The target is a DUF3168 domain-containing protein from Sphingomonas.

Target sequence: MTPQDAIAGAVRAALAGRATLAAQVNGVFDAPPVRAARPYLLVDEPVLTDWSTKDQDGREVRIAVLVQDSGPTRGRVRGLAADVEAAVGAMSPALAGGWRIVSRVLLRNRVVAEDEMRLSAVVEFRVRMLRTAA

Starting nanobody, numbered sequentially along its chain: QVQLVESGGGVVQPGRSLRLSCAASGFNSVLFELGWYRQAPGKQRELVASIDYVIGDINYADSVKGRFTISRDNSKNTMYLQMNSLKPEDTAVYYCAKESTDAMDFETYWGQGTQVTVSS

This is the structural model for those sequences.
């Protein structure tokens, strides 16, 4: 089990397990979809750097989830972004492959308008995770 | 590995058009902008146009608004710069760039550049 698979799976599971997101979004994608009705979520590829100790394998991870929304006002995209933030912030620290989250920090939650009808939000976390070396 | 390859530069007369292409590969993240920068001899490199990869937000330098158009082909990893109504002051080496918008990554990748010369 790669550390990429462990953290990516946990993020997807956290998003899928949040009923308010599941009720409102038309899909959760790991690559930009060719056609998808807004709103939808896009889970960006995790970015990992080494964070190992003498005794434990470690990774520092940037997680990003994009909310791709539409509409004339920002209420829905703000609510969806807050739900994404809450879902990732509450995900289980026990990950697949023996990995455990030891810290997570919200980096940014920002709304971006492309034009009058297309709205996006970007929610980013820094996660630090460890696994006891065999 | 990120790779950026520019093409389409050349020598043209004022008022004519050129289309630059940037073939881009090696992306894992979607949090970045693609952009065209230019550098004339003795000048600092300046932003010409940029497009946010997934969000699609576009920006232009004031000096090129209405004359230049940036676009991206969704089926290819290729960015274009359509340059119309070219002026002698547009003469420069044009660079394709990938610039992270990631909160934890500040990497910028540059192409080799393509020369555009506008002279009578």
């Amino acid at each position: 089990m790669t550390p990429q698979d462990a953290i990516a799976g946990a993020v997807r599971a956290a998003l899928a397990g949040r009923a308010t997101l599941a009720a409102q979004v038309n899909g959760v994608f790991d690559a930009p979809p060719v056609r998808a009705a807004r709103p939808y979520l896009l889970v960006d590829e995790p970015v990992l750097t080494d964070w190992s100790t003498k005794d434990q394998d470690g990774r520092e991870v940037r997680i990003a989830v994009l909310v791709q929304d539409s509409g004339p006002t920002r209420g829905r995209v703000r609510g969806l972004a807050a739900d994404v933030e809450a879902a990732v912030g509450a995900m289980s620290p026990a990950l697949a492959g023996g990995w455990r989250i030891v810290s997570r920090v919200l980096l940014r939650n920002r709304v971006v308008a492309e034009d009058e009808m297309r709205l996006s939000a970007v929610v980013e976390f820094r996660v630090r995770m460890l696994r006891t070396a065999a | 590995q990120v790779q950026l390859v520019e093409s389409g530069g050349g020598v043209v007369q004022p008022g004519r058009s050129l289309r630059l292409s940037c073939a881009a590969s090696g992306f894992n993240s979607v949090l970045f902008e693609l952009g065209w920068y230019r550098q004339a001899p003795g000048k600092q490199r300046e932003l010409v146009a940029s497009i946010d990869y997934v969000i699609g937000d576009i920006n232009y330098a004031d000096s090129v608004k209405g004359r230049f158009t940036i676009s991206r082909d969704n089926s290819k990893n290729t960015m274009y710069l359509q340059m119309n109504s070219l002026k002698p002051e547009d003469t420069a080496v044009y660079y394709c760039a990938k610039e992270s918008t990631d909160a934890m990554d500040f990497e910028t990748y540059w192409g080799q550049g393509t020369q555009v010369t506008v002279s009578s």

The structures and binding outcomes here are all in silico predictions, not measurements.

The first design changes L to N at position 31, in the binder's CDR1 loop, and predicted binding drops sharply. In the starting design, L31 lies against the target's L66, V122 and E124. With asparagine, the binder has no reliable placement on the target, so there are no new contacts to inspect. A small polar amide is probably a poor substitute for leucine beside two hydrophobic side chains.

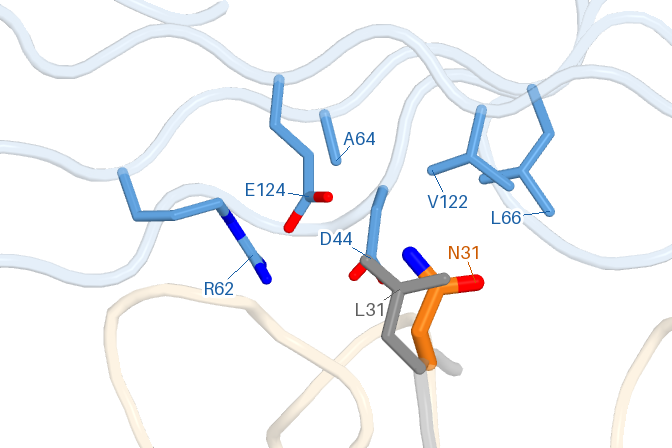
L to N at position 31, with the old side chain gray, the new one orange, and target residues including L66, V122 and E124 blue. The close-ups each come from a single predicted structure, whose polar contacts are dashed; the text counts only contacts that most of the models share.

With A to P at position 103, in CDR3, the modelled interaction is badly undermined relative to the start. A103 nestles against the target's L107 and R108, and its backbone hydrogen-bonds to the target's E124. Proline has no backbone NH to donate and restricts the shape of the loop. Either could explain why this variant finds no convincing position.

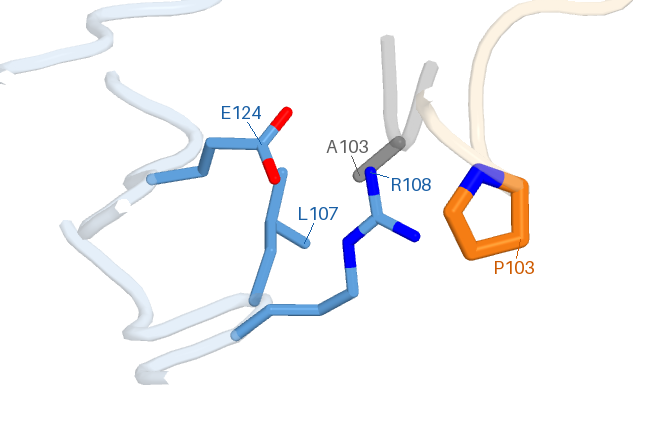
A to P at position 103, beside the target's L107, R108 and E124.

Pairing V to I at position 30, in CDR1, with I to F at position 55, in CDR2, gives a binder predicted to be poorer than the start. V30 touches the target's P32 and D44 and makes a backbone hydrogen bond to D44, while I55 rests on the target's V112 and S120. Both replacements add hydrophobic bulk and might crowd their sites, but the new arrangement is uncertain, and neither edit can be blamed alone.

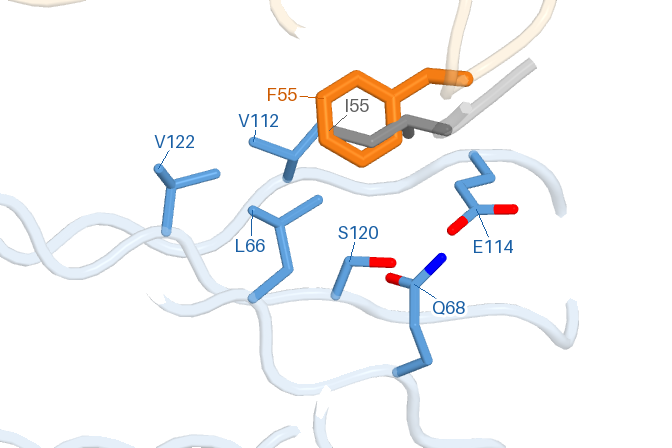
I to F at position 55, among target residues including L66, V112 and S120.

The bottom line on L to R at position 31 is much poorer predicted binding. Leucine's fit against the target's L66, V122 and E124 gives way to a poorly defined complex. Arginine might look like a partner for acidic E124, but its result, taken with asparagine's, suggests that nonpolar packing matters more here. The start remains the best design so far.

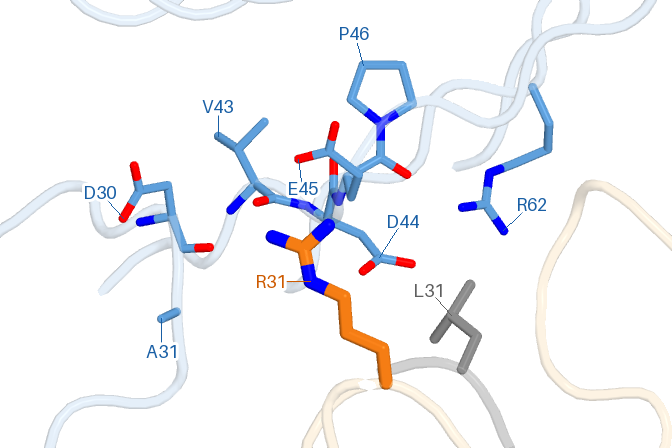
L to R at position 31, with target residues including D44, E45 and R62.

There is reason to expect that V to I at position 54, in CDR2, together with D to R at position 102, in CDR3, makes binding stronger. I54 keeps valine's contact with the target's P32 and also reaches L66. D102 forms a salt bridge with the target's R62, but sits near the like-charged E124. R102 instead pairs with the target's D44, hydrogen-bonds to the backbone of E45 and R62, and lies against A64.

Elsewhere, the binder's L31 trades the target's L66 for D44, V30 stops packing against D44, and M104 loses the target's E60. Better charge matching and a longer hydrophobic reach may both help, though this design cannot separate them. Both edits carry forward in the new best design so far.

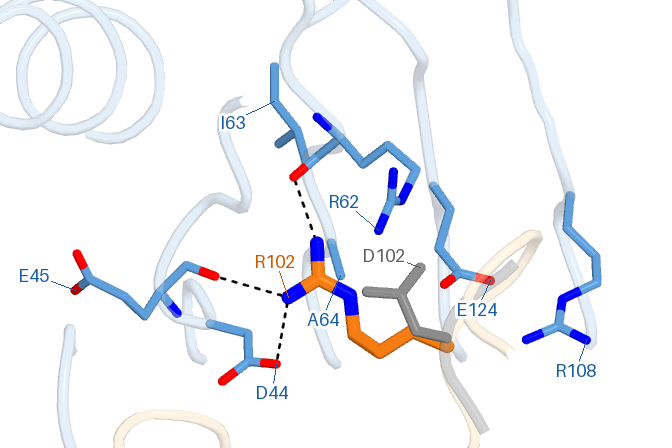
D to R at position 102, with target residues including D44, E45, R62 and E124.

Given R to K at position 102, predicted binding falls far below that of the best design so far. Lysine keeps the salt bridge to the target's D44, but loses the hydrogen bonds to the E45 and R62 backbone and the contact with A64. The binder's M104 also leaves the target's L107. Positive charge alone seems insufficient: arginine's flat guanidinium group can bridge several partners spread farther apart than lysine's single amine can reach.

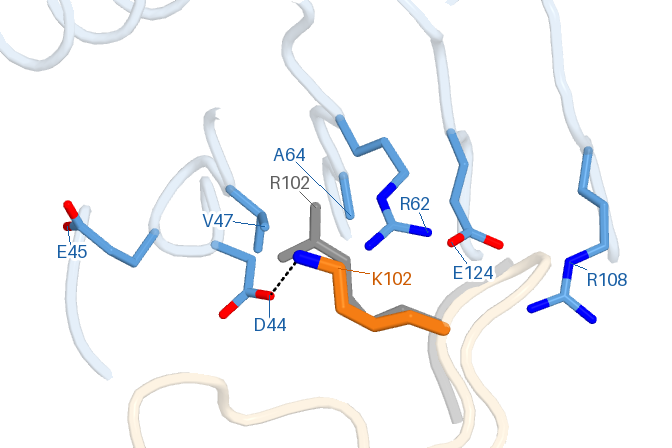
R to K at position 102, with target residues including D44, E45, R62 and A64.

Due to V to R at position 30, the computed interaction is severely weakened. In the best design so far, V30 sits against the target's P32 while its backbone bonds to D44. No dependable complex emerges with arginine. Despite the nearby aspartate, a long charged side chain is probably ill suited to covering a nonpolar proline ring.

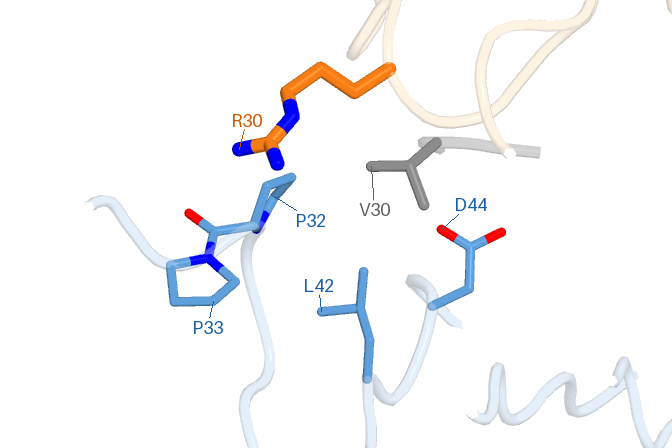
V to R at position 30, beside the target's P32, P33, L42 and D44.

N to T at position 28, in CDR1, combined with A to P at position 103, is expected to make a far poorer binder than the best design so far. N28 only grazes the target's D44 and E45, whereas A103 holds contacts with L107, R108 and E124. The variant's placement is unresolved. Proline's earlier result makes it the likelier cause, but threonine's own effect is unknown.

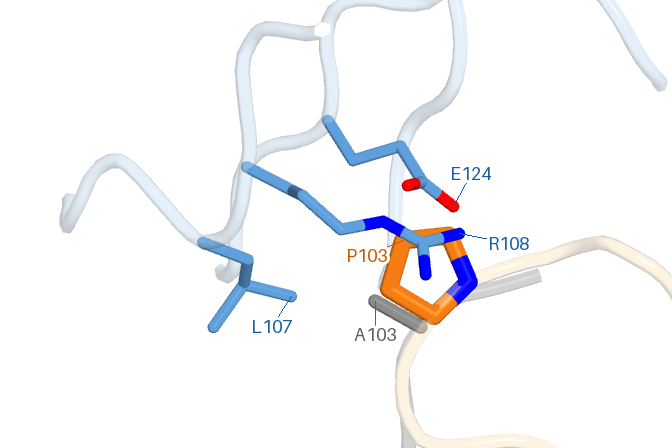
A to P at position 103, shown with the target's L107, R108 and E124.

For L to Q at position 31, the verdict is much poorer predicted binding. L31 now lies against the target's D44 and V122, and glutamine leaves the binder without a clear docking position. Glutamine is close to leucine in size, so this result, alongside asparagine and arginine, points to polarity as the likely problem.

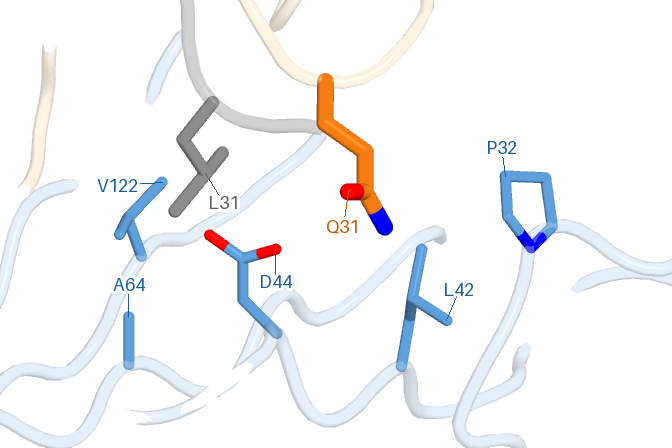
L to Q at position 31, with target residues including L42, D44 and V122.

Changing V to M at position 30 is expected to make binding neither stronger nor weaker. M30 preserves the contact with the target's P32 and the backbone bond to D44, and adds packing against L42 and D44. The binder's I54 gains the target's L42 and R102 gains V47, while L31 swaps D44 for L66 and M104 loses L107. This site appears to tolerate a flexible nonpolar side chain, but extra contacts need not mean a better design. V30 stays.

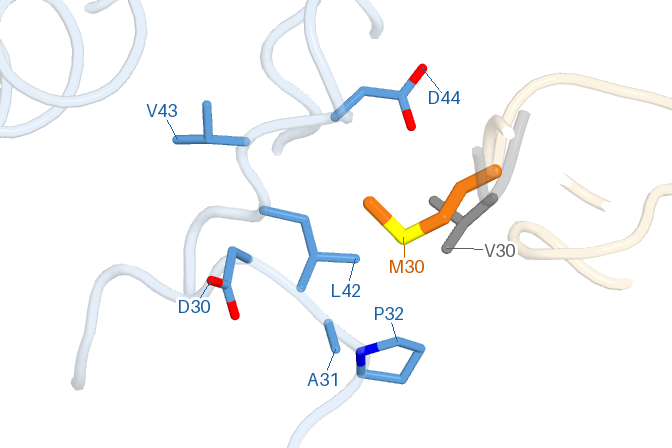
V to M at position 30, with target residues including P32, L42 and D44.

Given N to K at position 28 and I to Q at position 55, modelled binding drops steeply. N28 is at the fringe of the target's D44 and E45, while I55 leans on V112, E114 and S120. Putting a polar amide against the target's V112 is a plausible cost. However, the variant has no trustworthy bound structure, and the lysine may contribute too.

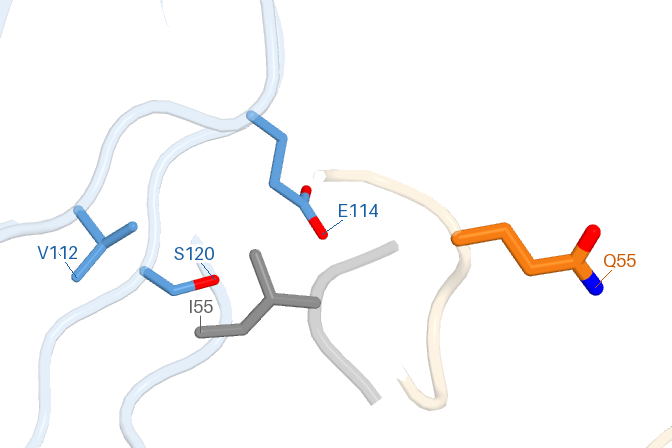
I to Q at position 55, beside the target's V112, E114 and S120.

With I to L at position 54 and R to K at position 102, the predicted interaction is heavily undermined. I54's contacts with the target's P32 and L66, and R102's network around D44, cannot be traced in the uncertain complex that results. Lysine alone already carries a large penalty, so this design says little about whether leucine fits at position 54.

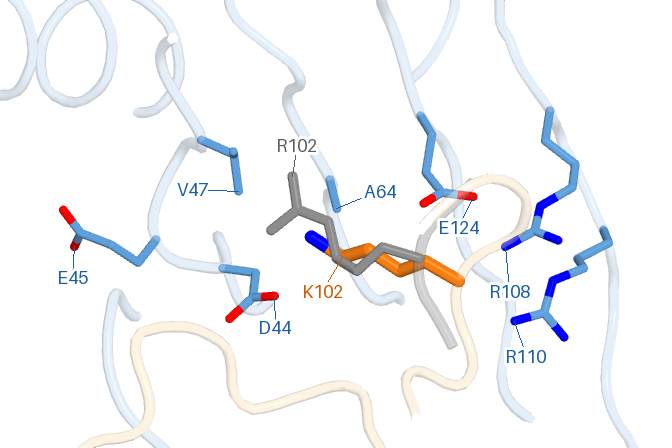
R to K at position 102, among target residues including D44, E45, A64 and E124.

S to R at position 29, in CDR1, yields what is predicted to be a much poorer binder than the best design so far. S29 hydrogen-bonds to the target's D44. Arginine could in principle pair with that aspartate, yet the binder takes up no definite position. The spacing probably suits a short side chain, and D44 already has a positive partner in the binder's R102.

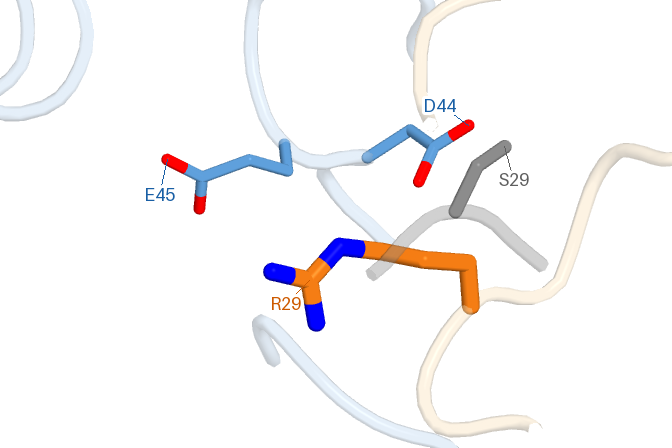
S to R at position 29, beside the target's D44 and E45.

The bottom line on S to F at position 29 plus V to L at position 30 is far poorer computed binding. Both original residues hydrogen-bond to the target's D44, and V30 also touches P32. Phenylalanine replaces serine's hydroxyl with a bulky ring, which may disrupt this part of CDR1. With no settled placement and two edits at once, leucine cannot be cleared either.

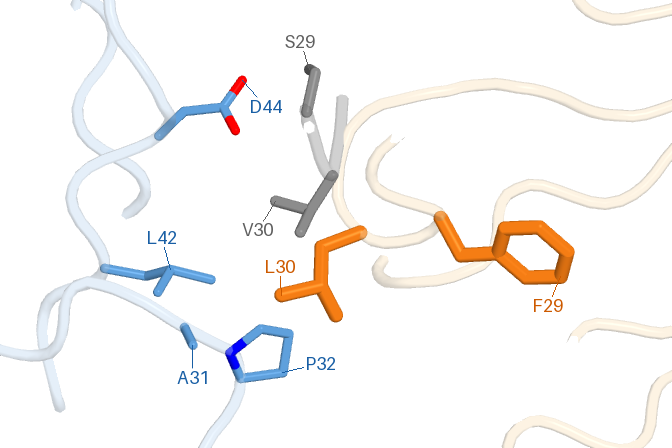
S to F at position 29 and V to L at position 30, with the target's A31, P32, L42 and D44.

There is reason to expect that D to T at position 57, in CDR2, makes binding stronger. Both residues merely brush the target's V112, A113 and E114, so the contacts do not explain the gain. Removing a negative charge near E114 may ease repulsion. T57 joins I54 and R102 in the best design so far.

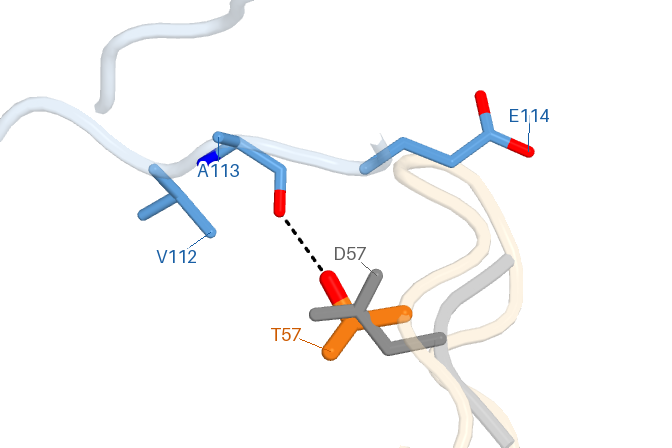
D to T at position 57, near the target's V112, A113 and E114.

Given D to G at position 52, also in CDR2, predicted binding rises. Neither residue makes lasting contact with the target, but the binder's G56 gains a backbone hydrogen bond to the target's E114. The effect is presumably indirect: glycine may let the loop settle differently, and it removes another negative charge. This edit is kept.

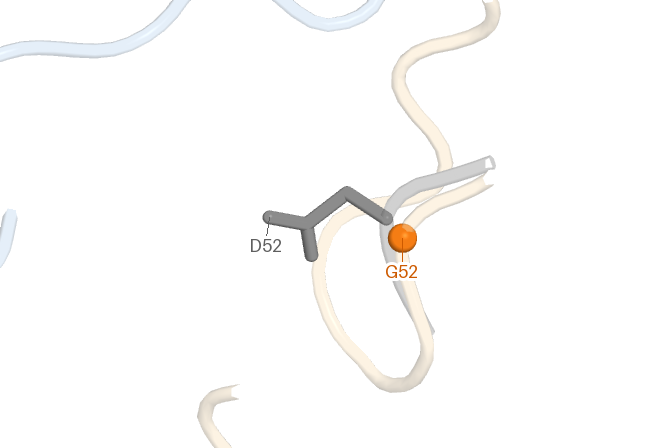
D to G at position 52, with no target residue close enough to be drawn.

The best design overall carries G52, I54, T57 and R102. It is predicted to bind far better than the start, with a confidently modelled interface.

Its sequence is: QVQLVESGGGVVQPGRSLRLSCAASGFNSVLFELGWYRQAPGKQRELVASIGYIIGTINYADSVKGRFTISRDNSKNTMYLQMNSLKPEDTAVYYCAKESTRAMDFETYWGQGTQVTVSS

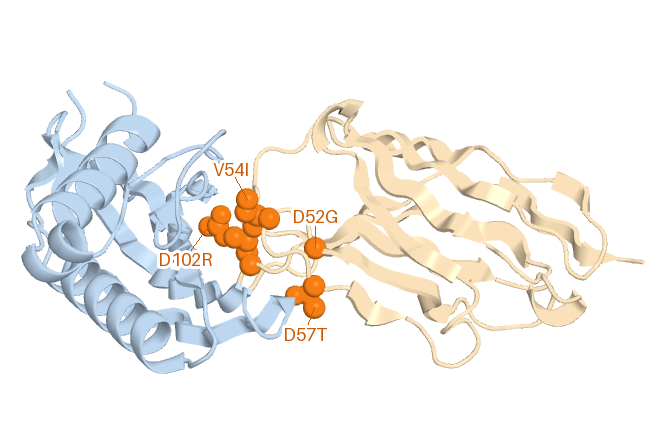
The whole final complex, with the target pale blue, the binder pale orange, and side chains that differ from the start as orange spheres.

Against this target, the predictions favor hydrophobic packing combined with well-placed polar bonds. In CDR1, they favor a small hydrogen-bonding serine at position 29 for the target's D44, valine or methionine at 30 for P32, and leucine at 31 for V122. In CDR2, isoleucines at 54 and 55 cover the target's P32, L42, L66 and V112, while glycine at 52 and threonine at 57 are preferred to aspartates in the loop that meets E114.

In CDR3, they favor arginine at 102, which in the final design bridges the target's D44 and E124 and bonds to the backbone of E45 and R62. On either side, the backbone of the binder's T101, A103 and M104 hydrogen-bonds to the target's R108, R110, R62 and E124. The predictions argue against polar or charged residues at binder position 31, arginine at 29 or 30, lysine at 102 and proline at 103.